Reading the mutations of a minibinder against an archaeal TrmB-domain protein

The target, an archaeal transcription regulator TrmB N-terminal domain-containing protein: MVSMEQVENDMARELMVSMDVIKVYMLLIRKGMLNAREIADELKIDISKVNDALSNLLRDGACIEINGRYEALNPRFAVTNMYRMLCLRMNREVKRNERIDGIASILEKVYDDARR

The starting binder, a 93-residue minibinder: MTEEEIFKKAIEYVAKLSDEEIKFMKEFGIDESALEFIKKVKKNPEQFFEALAQFQKRNDKPKSLRRFLGENLHPSEKDLQLMLALAAALKKR

In silico complex, binder last:
């Protein structure tokens, strides 16, 4: 059975993003819509690092901003968006990746459970 | 940005999707029900714009926008998430 810590490490590695980006995204999946201050308080990291992570997530189409609050998009689509953006930045062909699909499927279950 | 503005932009982006972009989504494993919703929006985006206008005009707003859309136009929550995700990705192009 794969731990969530392992999934998060795999996600950071496969998407070539900082752990701050992963931690912010995972918090939004679990807690729903939050503003930057709430995220910083929950994760106990500097708000400047939270804003940087949010900027990366917005750029990659992994979250949206509604009236100063941020919502994670469904991982089935958000993880795919992040991977597609990585491929474009690396000048790589965009095609399905089994590791990315696996991560998306695991996180979609976490997302669905949090919204039950 | 308000939720209504976000959805308006999402509908605008979906209305402009090419057949090749839709085919790519199918090849990338997006399920058929979500694709059918996207095609429905693309075929008649005015229906969705009218629903947004009606939501904004109501004095008795007892329901959220997403619930209002679900009741009037019948997308699933996942269908709405796909539309939002497509718009979020496409604004960078």
């Amino acid at each position: 059975m794969v731990s969530m810590e392992q999934v998060e490490n795999d996600m950071a590695r496969e998407l070539m993003v900082s752990m701050d980006v992963i931690k912010v995204y995972m918090l939004l999946i679990r807690k729903g819509m939050l503003n930057a201050r709430e995220i910083a308080d929950e994760l106990k990291i500097d708000i400047s690092k939270v804003n940087d992570a949010l900027s990366n997530l917005l750029r990659d189409g992994a979250c949206i901003e509604i009236n100063g609050r941020y919502e994670a998009l469904n991982p089935r689509f958000a993880v795919t968006n992040m991977y597609r953006m990585l491929c474009l930045r690396m000048n790589r062909e965009v095609k399905r990746n089994e590791r990315i699909d696996g991560i998306a499927s695991i996180l979609e279950k976490v997302y669905d459970d949090a919204r039950r | 940005m308000t939720e209504e503005e976000i959805f308006k932009k999402a509908i605008e982006y979906v209305a402009k999707l090419s057949d090749e972009e839709i085919k790519f989504m199918k090849e990338f494993g997006i399920d058929e029900s979500a694709l059918e919703f996207i095609k429905k929006v693309k075929k008649n985006p005015e229906q969705f714009f009218e629903a947004l206008a009606q939501f904004q005009k109501r004095n008795d707003k007892p329901k959220s926008l997403r619930r209002f859309l679900g009741e009037n136009l019948h997308p699933s929550e996942k269908d709405l998430q796909l539309m939002l995700a497509l718009a979020a990705a496409l604004k960078k192009r």

The site on the target includes the hydrophobic I64, I66, L73, F77 and V94, the small G61, and polar or charged residues such as E71, N81 and R84. The binder's sixth helix runs across it, its first helix meets target I66, and its second reaches target V94. All structures and binding changes here come from a computational model, and none is measured. Mutations always refer to the binder, and the starting design is the first running best.

Q: Does the mutant with E27Y, A85S and A88F weaken or strengthen the binder's grip?

A: It greatly weakens the predicted grip. Binder A85 lay against target F77, with a backbone hydrogen bond to N81, whereas serine only grazes them. Binder A88 fitted against target G61, but phenylalanine sits loosely there, perhaps too large for the space. Y27 adds only faint contacts.

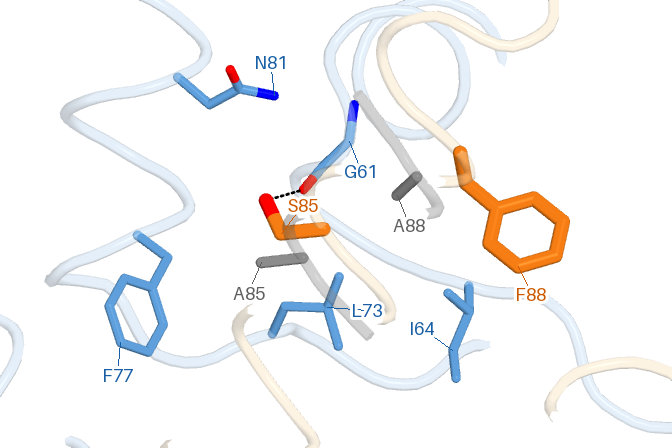
A85S and A88F near target G61, I64, L73, F77 and N81, with old side chains gray, new ones orange and target residues blue. The close-ups each come from a single predicted structure, whose polar contacts are dashed; some don't hold up in repeat predictions, and the text doesn't count them.

Q: Say whether T2S, F24L and L82S together hurt or help binding.

A: Neither, by prediction. Binder position 24 loses target V94, while S82 still meets target F77 and binder A34 joins it there. Position 82 apparently does not need leucine's bulk. S2 stays as peripheral as the threonine was.

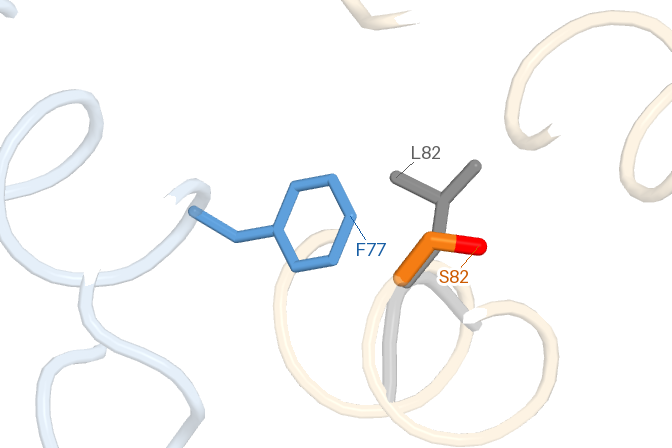
L82S beside target F77.

Q: Is the mutant with M25D, F28M and A89V an upgrade?

A: No, more of a predicted sidegrade. Binder M28 keeps the phenylalanine's contacts with target T80 and V94 to R96. D25 forms a new salt bridge with target R84, and V89 settles against target N81 and M85, where alanine had little contact. The contacts do not explain why these gains bring no benefit.

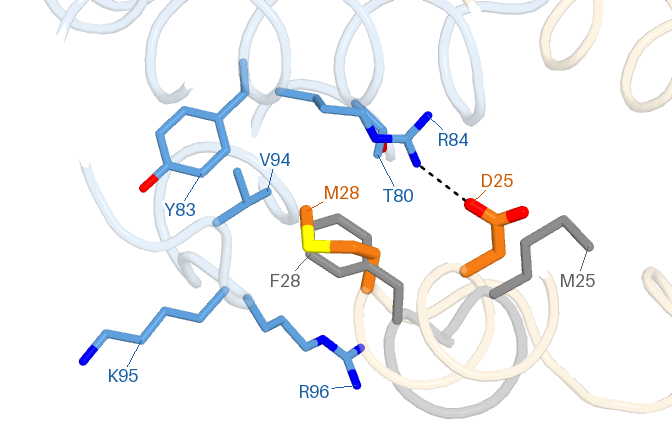
F28M and M25D among target T80, R84, V94, K95 and R96.

Q: Predict the consequence of M1E, E3A and I6V for target engagement.

A: Much weaker engagement is expected. Binder E1 keeps the backbone hydrogen bond to target N67 but puts a negative charge near target E65. A3 still reaches target I66, while V6, a carbon shorter than isoleucine, nearly loses it. Repulsion and thinner hydrophobic cover may both contribute.

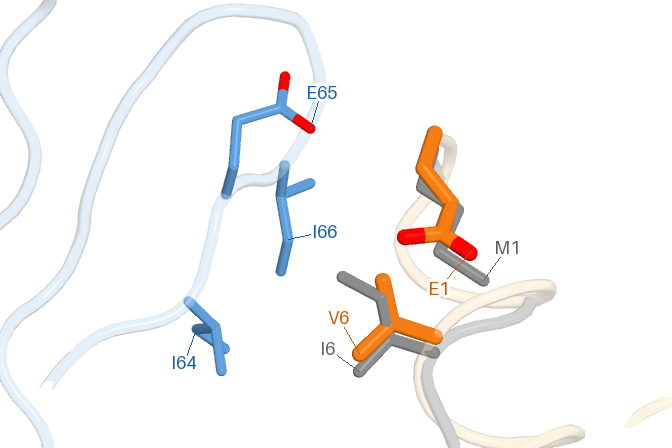
M1E and I6V near target I64, E65 and I66.

Q: Does the mutant with M1N, L84T and A89G retain less affinity than the running best?

A: Yes, far less is predicted, and the model cannot place the binder reliably. Binder L84 had covered target L73, a job less suited to a short, polar threonine, and glycine at 89 may loosen the helix. Without a trustworthy structure, these remain guesses.

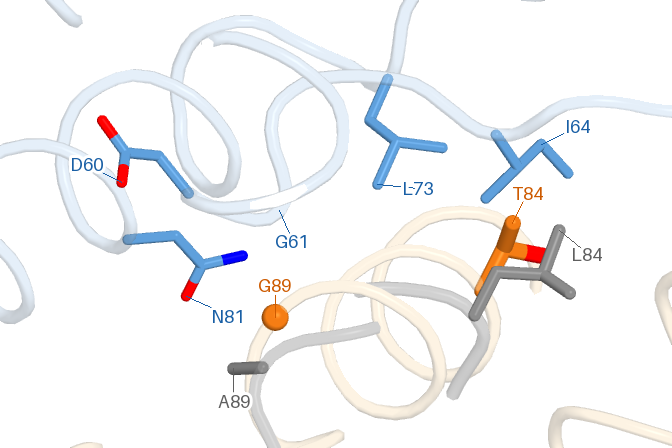
A89G and L84T near target G61, I64, L73 and N81.

Q: Do E3D, L82F and R93S make this a better binder?

A: No, a far worse one by prediction, with no dependable bound arrangement. Phenylalanine at binder position 82 might crowd target F77, and the shorter D3 might fall short of target I66. Removing binder R93 from near the equally positive target R84 sounds helpful, yet does not rescue the mutant.

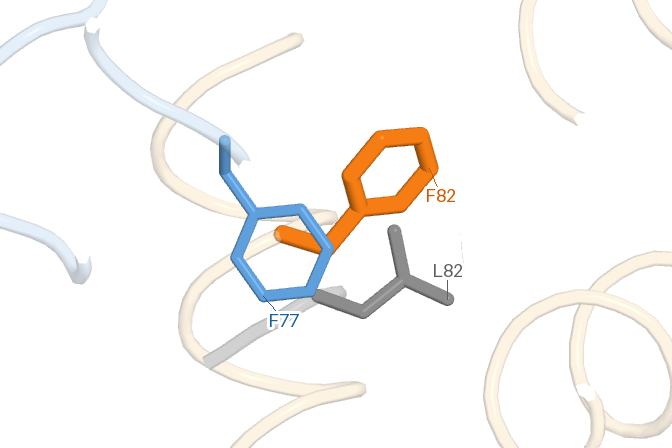
L82F beside target F77.

Q: Do F28M, A89N and K91E weaken or strengthen the grip?

A: Neither, as the modelled grip is essentially unchanged. Binder M28 holds target V94 to R96 but lets go of T80. N89 hydrogen-bonds to target N81, and E91 gives up the lysine's slight contact with target L58. Position 89 seems to tolerate a small polar side chain.

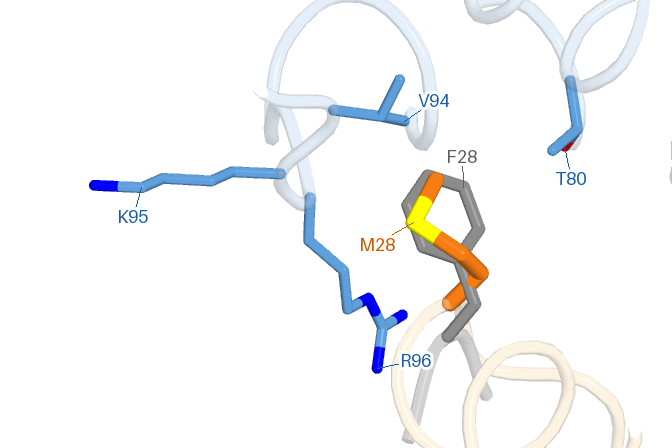
F28M among target T80, V94, K95 and R96.

Q: Say whether R66V, K78S and A88H together hurt or help binding.

A: They are predicted to hurt badly, leaving the binder's position uncertain. Binder R66 and K78 formed salt bridges with target E71 and E108, respectively, which valine and serine cannot do. Histidine also brings a ring to the spot facing target G61. Any of these could be responsible.

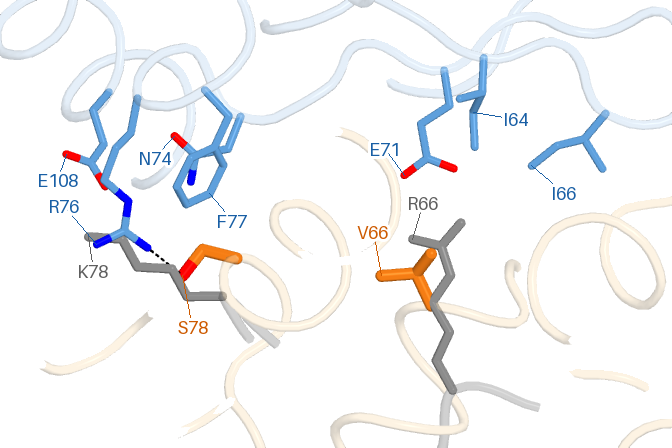
K78S and R66V near target E71, R76, F77 and E108.

Q: Is the mutant with E3V, E27Y and R93E an upgrade?

A: No, a large predicted downgrade, with no reliable complex. On paper, binder V3 could suit the hydrophobic target I66, and binder E93 could attract target R84. The earlier contacts offer no clear explanation.

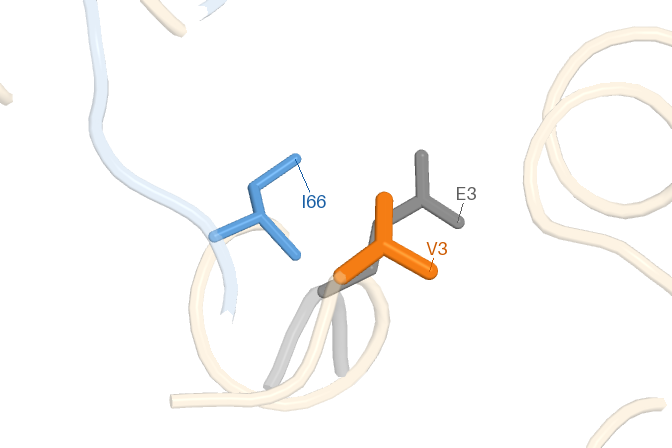
E3V beside target I66.

Q: Predict the consequence of F28M, A89V and K92N for target engagement.

A: Probably stronger engagement, according to the model, so this becomes the running best with all its mutations carried forward. Binder M28 contacts target T80 and R96, V89 rests against target N81, and N92 lightly brushes target R59 and M85. Target R84 gains a salt bridge from binder E21 and contact with binder F24, while binder L84 reaches target I64.

F28M and A89V made no difference alongside M25D, so either K92N helps or M25D had masked a benefit. Removing a lysine from beside target R59 could ease repulsion, but no mutant isolates that change.

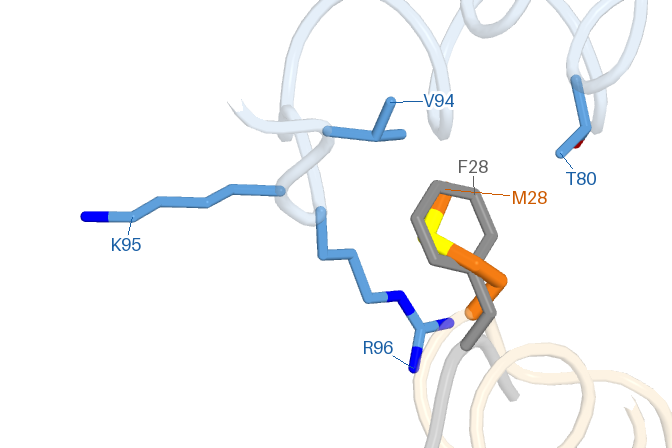
F28M near target T80, V94, K95 and R96.

Q: Does the mutant with E3K, I6A and R93P retain less affinity than the running best?

A: Yes, predicted affinity falls steeply, and no bound position is convincing. Binder E3 and I6 both lay against target I66, and alanine removes most of the isoleucine's hydrophobic surface. That is a plausible cause, though the charge reversal and proline cannot be excluded.

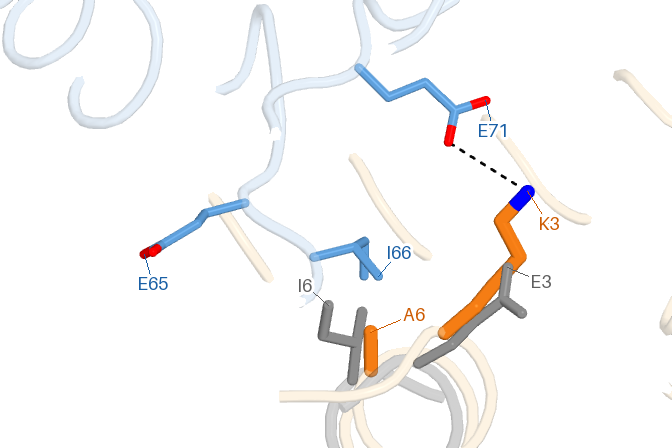
E3K and I6A near target E65, I66 and E71.

Q: Do K40R, L82A and K91A make this a better binder?

A: Yes, by prediction they do, and this mutant becomes the running best. Binder A82 still contacts target F77, while R40 and A91 have no lasting target contact. Binder N92 now lies against target R59 and hydrogen-bonds to the backbone of L58, and binder K78 rests on target R76. Binder L84 loosens from target I64 and L73. Smaller side chains may let the sixth helix settle differently, but the credit belongs to the set.

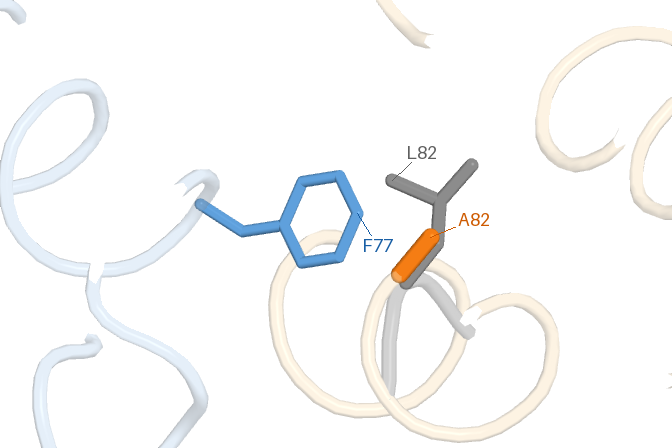
L82A beside target F77.

Q: Do K78R, Q81M and A85T weaken or strengthen the grip?

A: They sharply weaken the computed grip. Binder Q81 hydrogen-bonded to target E71 and the backbone of N74 while lying against L73 and F77. Methionine lacks the amide and keeps only faint contacts. Binder R78 retains the salt bridge to target E108 but leaves R76 and F77, and T85 loses the backbone bond to target N81. The missing glutamine is a likely contributor.

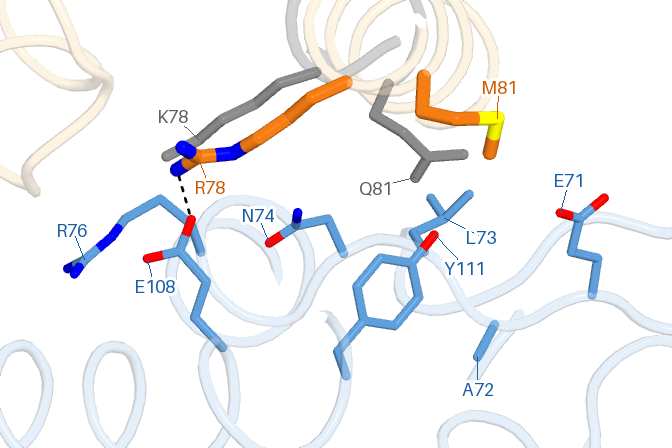
Q81M and K78R near target E71, L73, N74, R76, E108 and Y111.

Q: Say whether F24Q, L35I and K43E together hurt or help binding.

A: They hurt predicted binding. Binder F24 lay against target R84 and V94, and glutamine holds neither. The salt bridge from binder E21 to target R84 also disappears. Positions 35 and 43 have no regular target contact, which points toward the lost ring, although effects on the binder's fold remain possible.

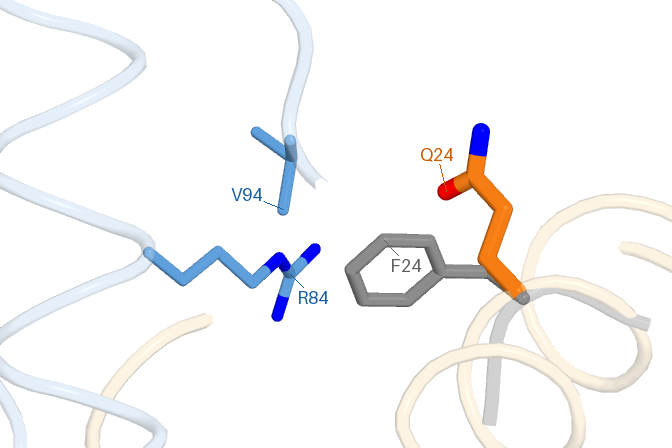
F24Q near target R84 and V94.

Q: Is the mutant with K16L, M25L and L84F an upgrade?

A: No, a large downgrade in the model. Binder F84 contacts target I64 more firmly than leucine did, while L16 and L25 make no sustained target contact. Despite some gains elsewhere, binder E21 loses target R84 and binder M28 leaves target V94 and K95. The mutations may displace the second helix.

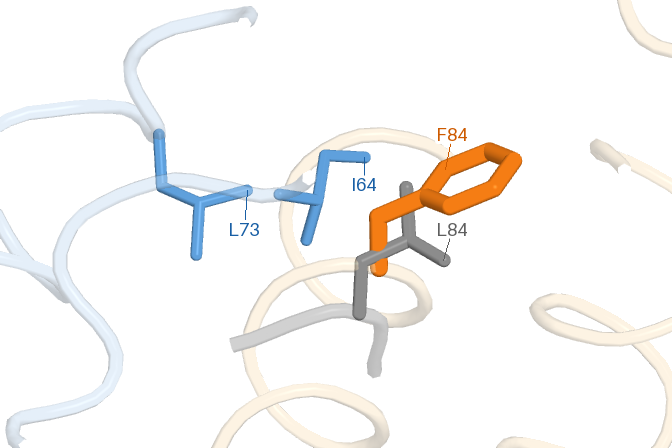
L84F beside target I64 and L73.

Q: Predict the consequence of F24L, E27K and A88K for target engagement.

A: Much weaker engagement is predicted. Binder L24 keeps target R84 and V94, K27 forms a salt bridge with target E93, and K88 spreads across target L58, G61 and I64. However, binder A85 comes off target F77 and binder E21 loses target R84. The long lysine may prop the sixth helix away, consistent with the other bulky residues tried at 88.

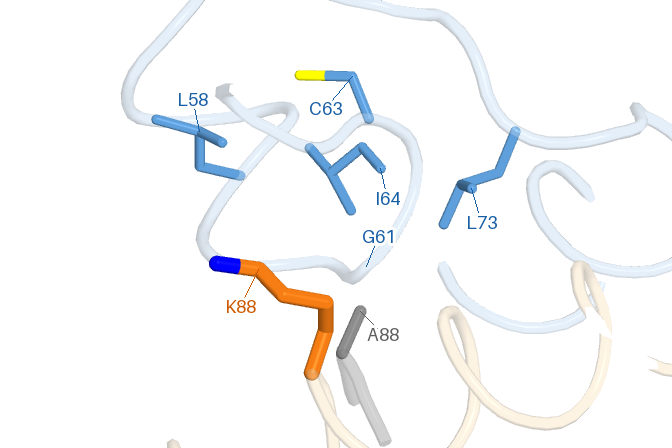
A88K among target L58, G61, I64 and L73.

Q: Does the mutant with I6Y, Q81F and V89Q retain less affinity than the running best?

A: Yes, it is expected to retain far less. Binder F81 covers target L73, N74, F77 and Y111 but cannot make the glutamine's hydrogen bonds. Y6 moves from target I66 to I64 and the backbone of E65. Q89 hydrogen-bonds to target N81 and R84, while binder E21 loses its salt bridge. As with Q81M, hydrophobic bulk seems a poor substitute for the amide.

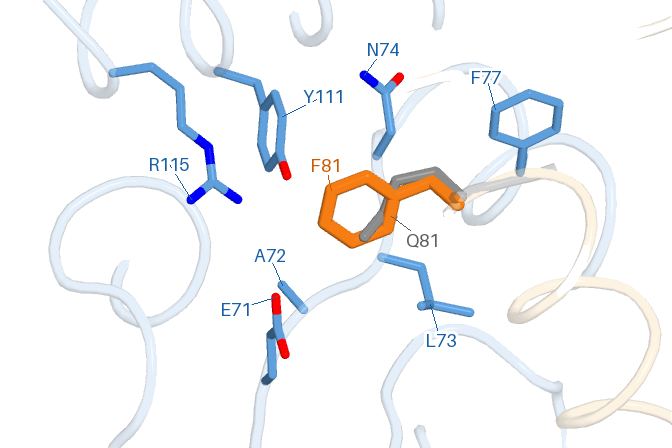
Q81F among target E71, L73, N74, F77 and Y111.

The best design overall carries F28M, K40R, L82A, A89V, K91A and K92N. It has a confidently modelled interface and is predicted to bind far better than the start.

Its sequence: MTEEEIFKKAIEYVAKLSDEEIKFMKEMGIDESALEFIKRVKKNPEQFFEALAQFQKRNDKPKSLRRFLGENLHPSEKDLQAMLALAAVLANR

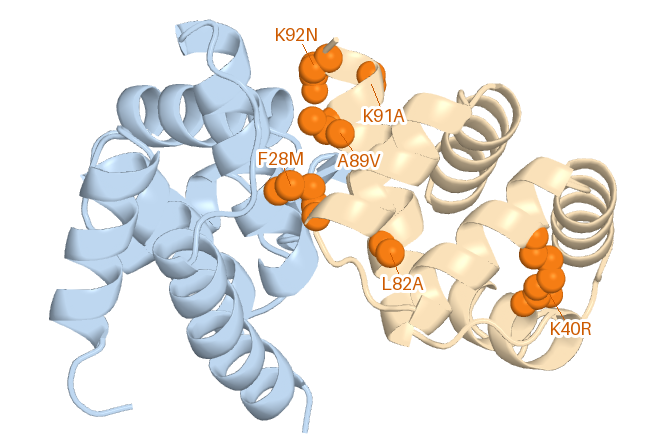
The final complex, with the target pale blue, the binder pale orange and side chains that differ from the start as orange spheres.

Because mutations came in groups, the preferences at single positions are inferences. The predictions favor a sixth helix that lies close to the target, with glutamine at binder position 81 to hydrogen-bond with target E71 and N74, and alanines at 82 and 85 against target F77 and at 88 against target G61. Valine at 89 suits target N81 and M85, and asparagine at 92 reaches the backbone of target L58 and R59.

Around that helix, the predictions favor binder I6 on target I66, a hydrophobic residue at 24 and methionine at 28 near target V94, and salt bridges from binder E21, R66 and K78 to target R84, E71 and E108, respectively. They argue against bulk at 82 or 88, a hydrophobic replacement for Q81, a different size at 6, and new contacts gained at the expense of these established ones.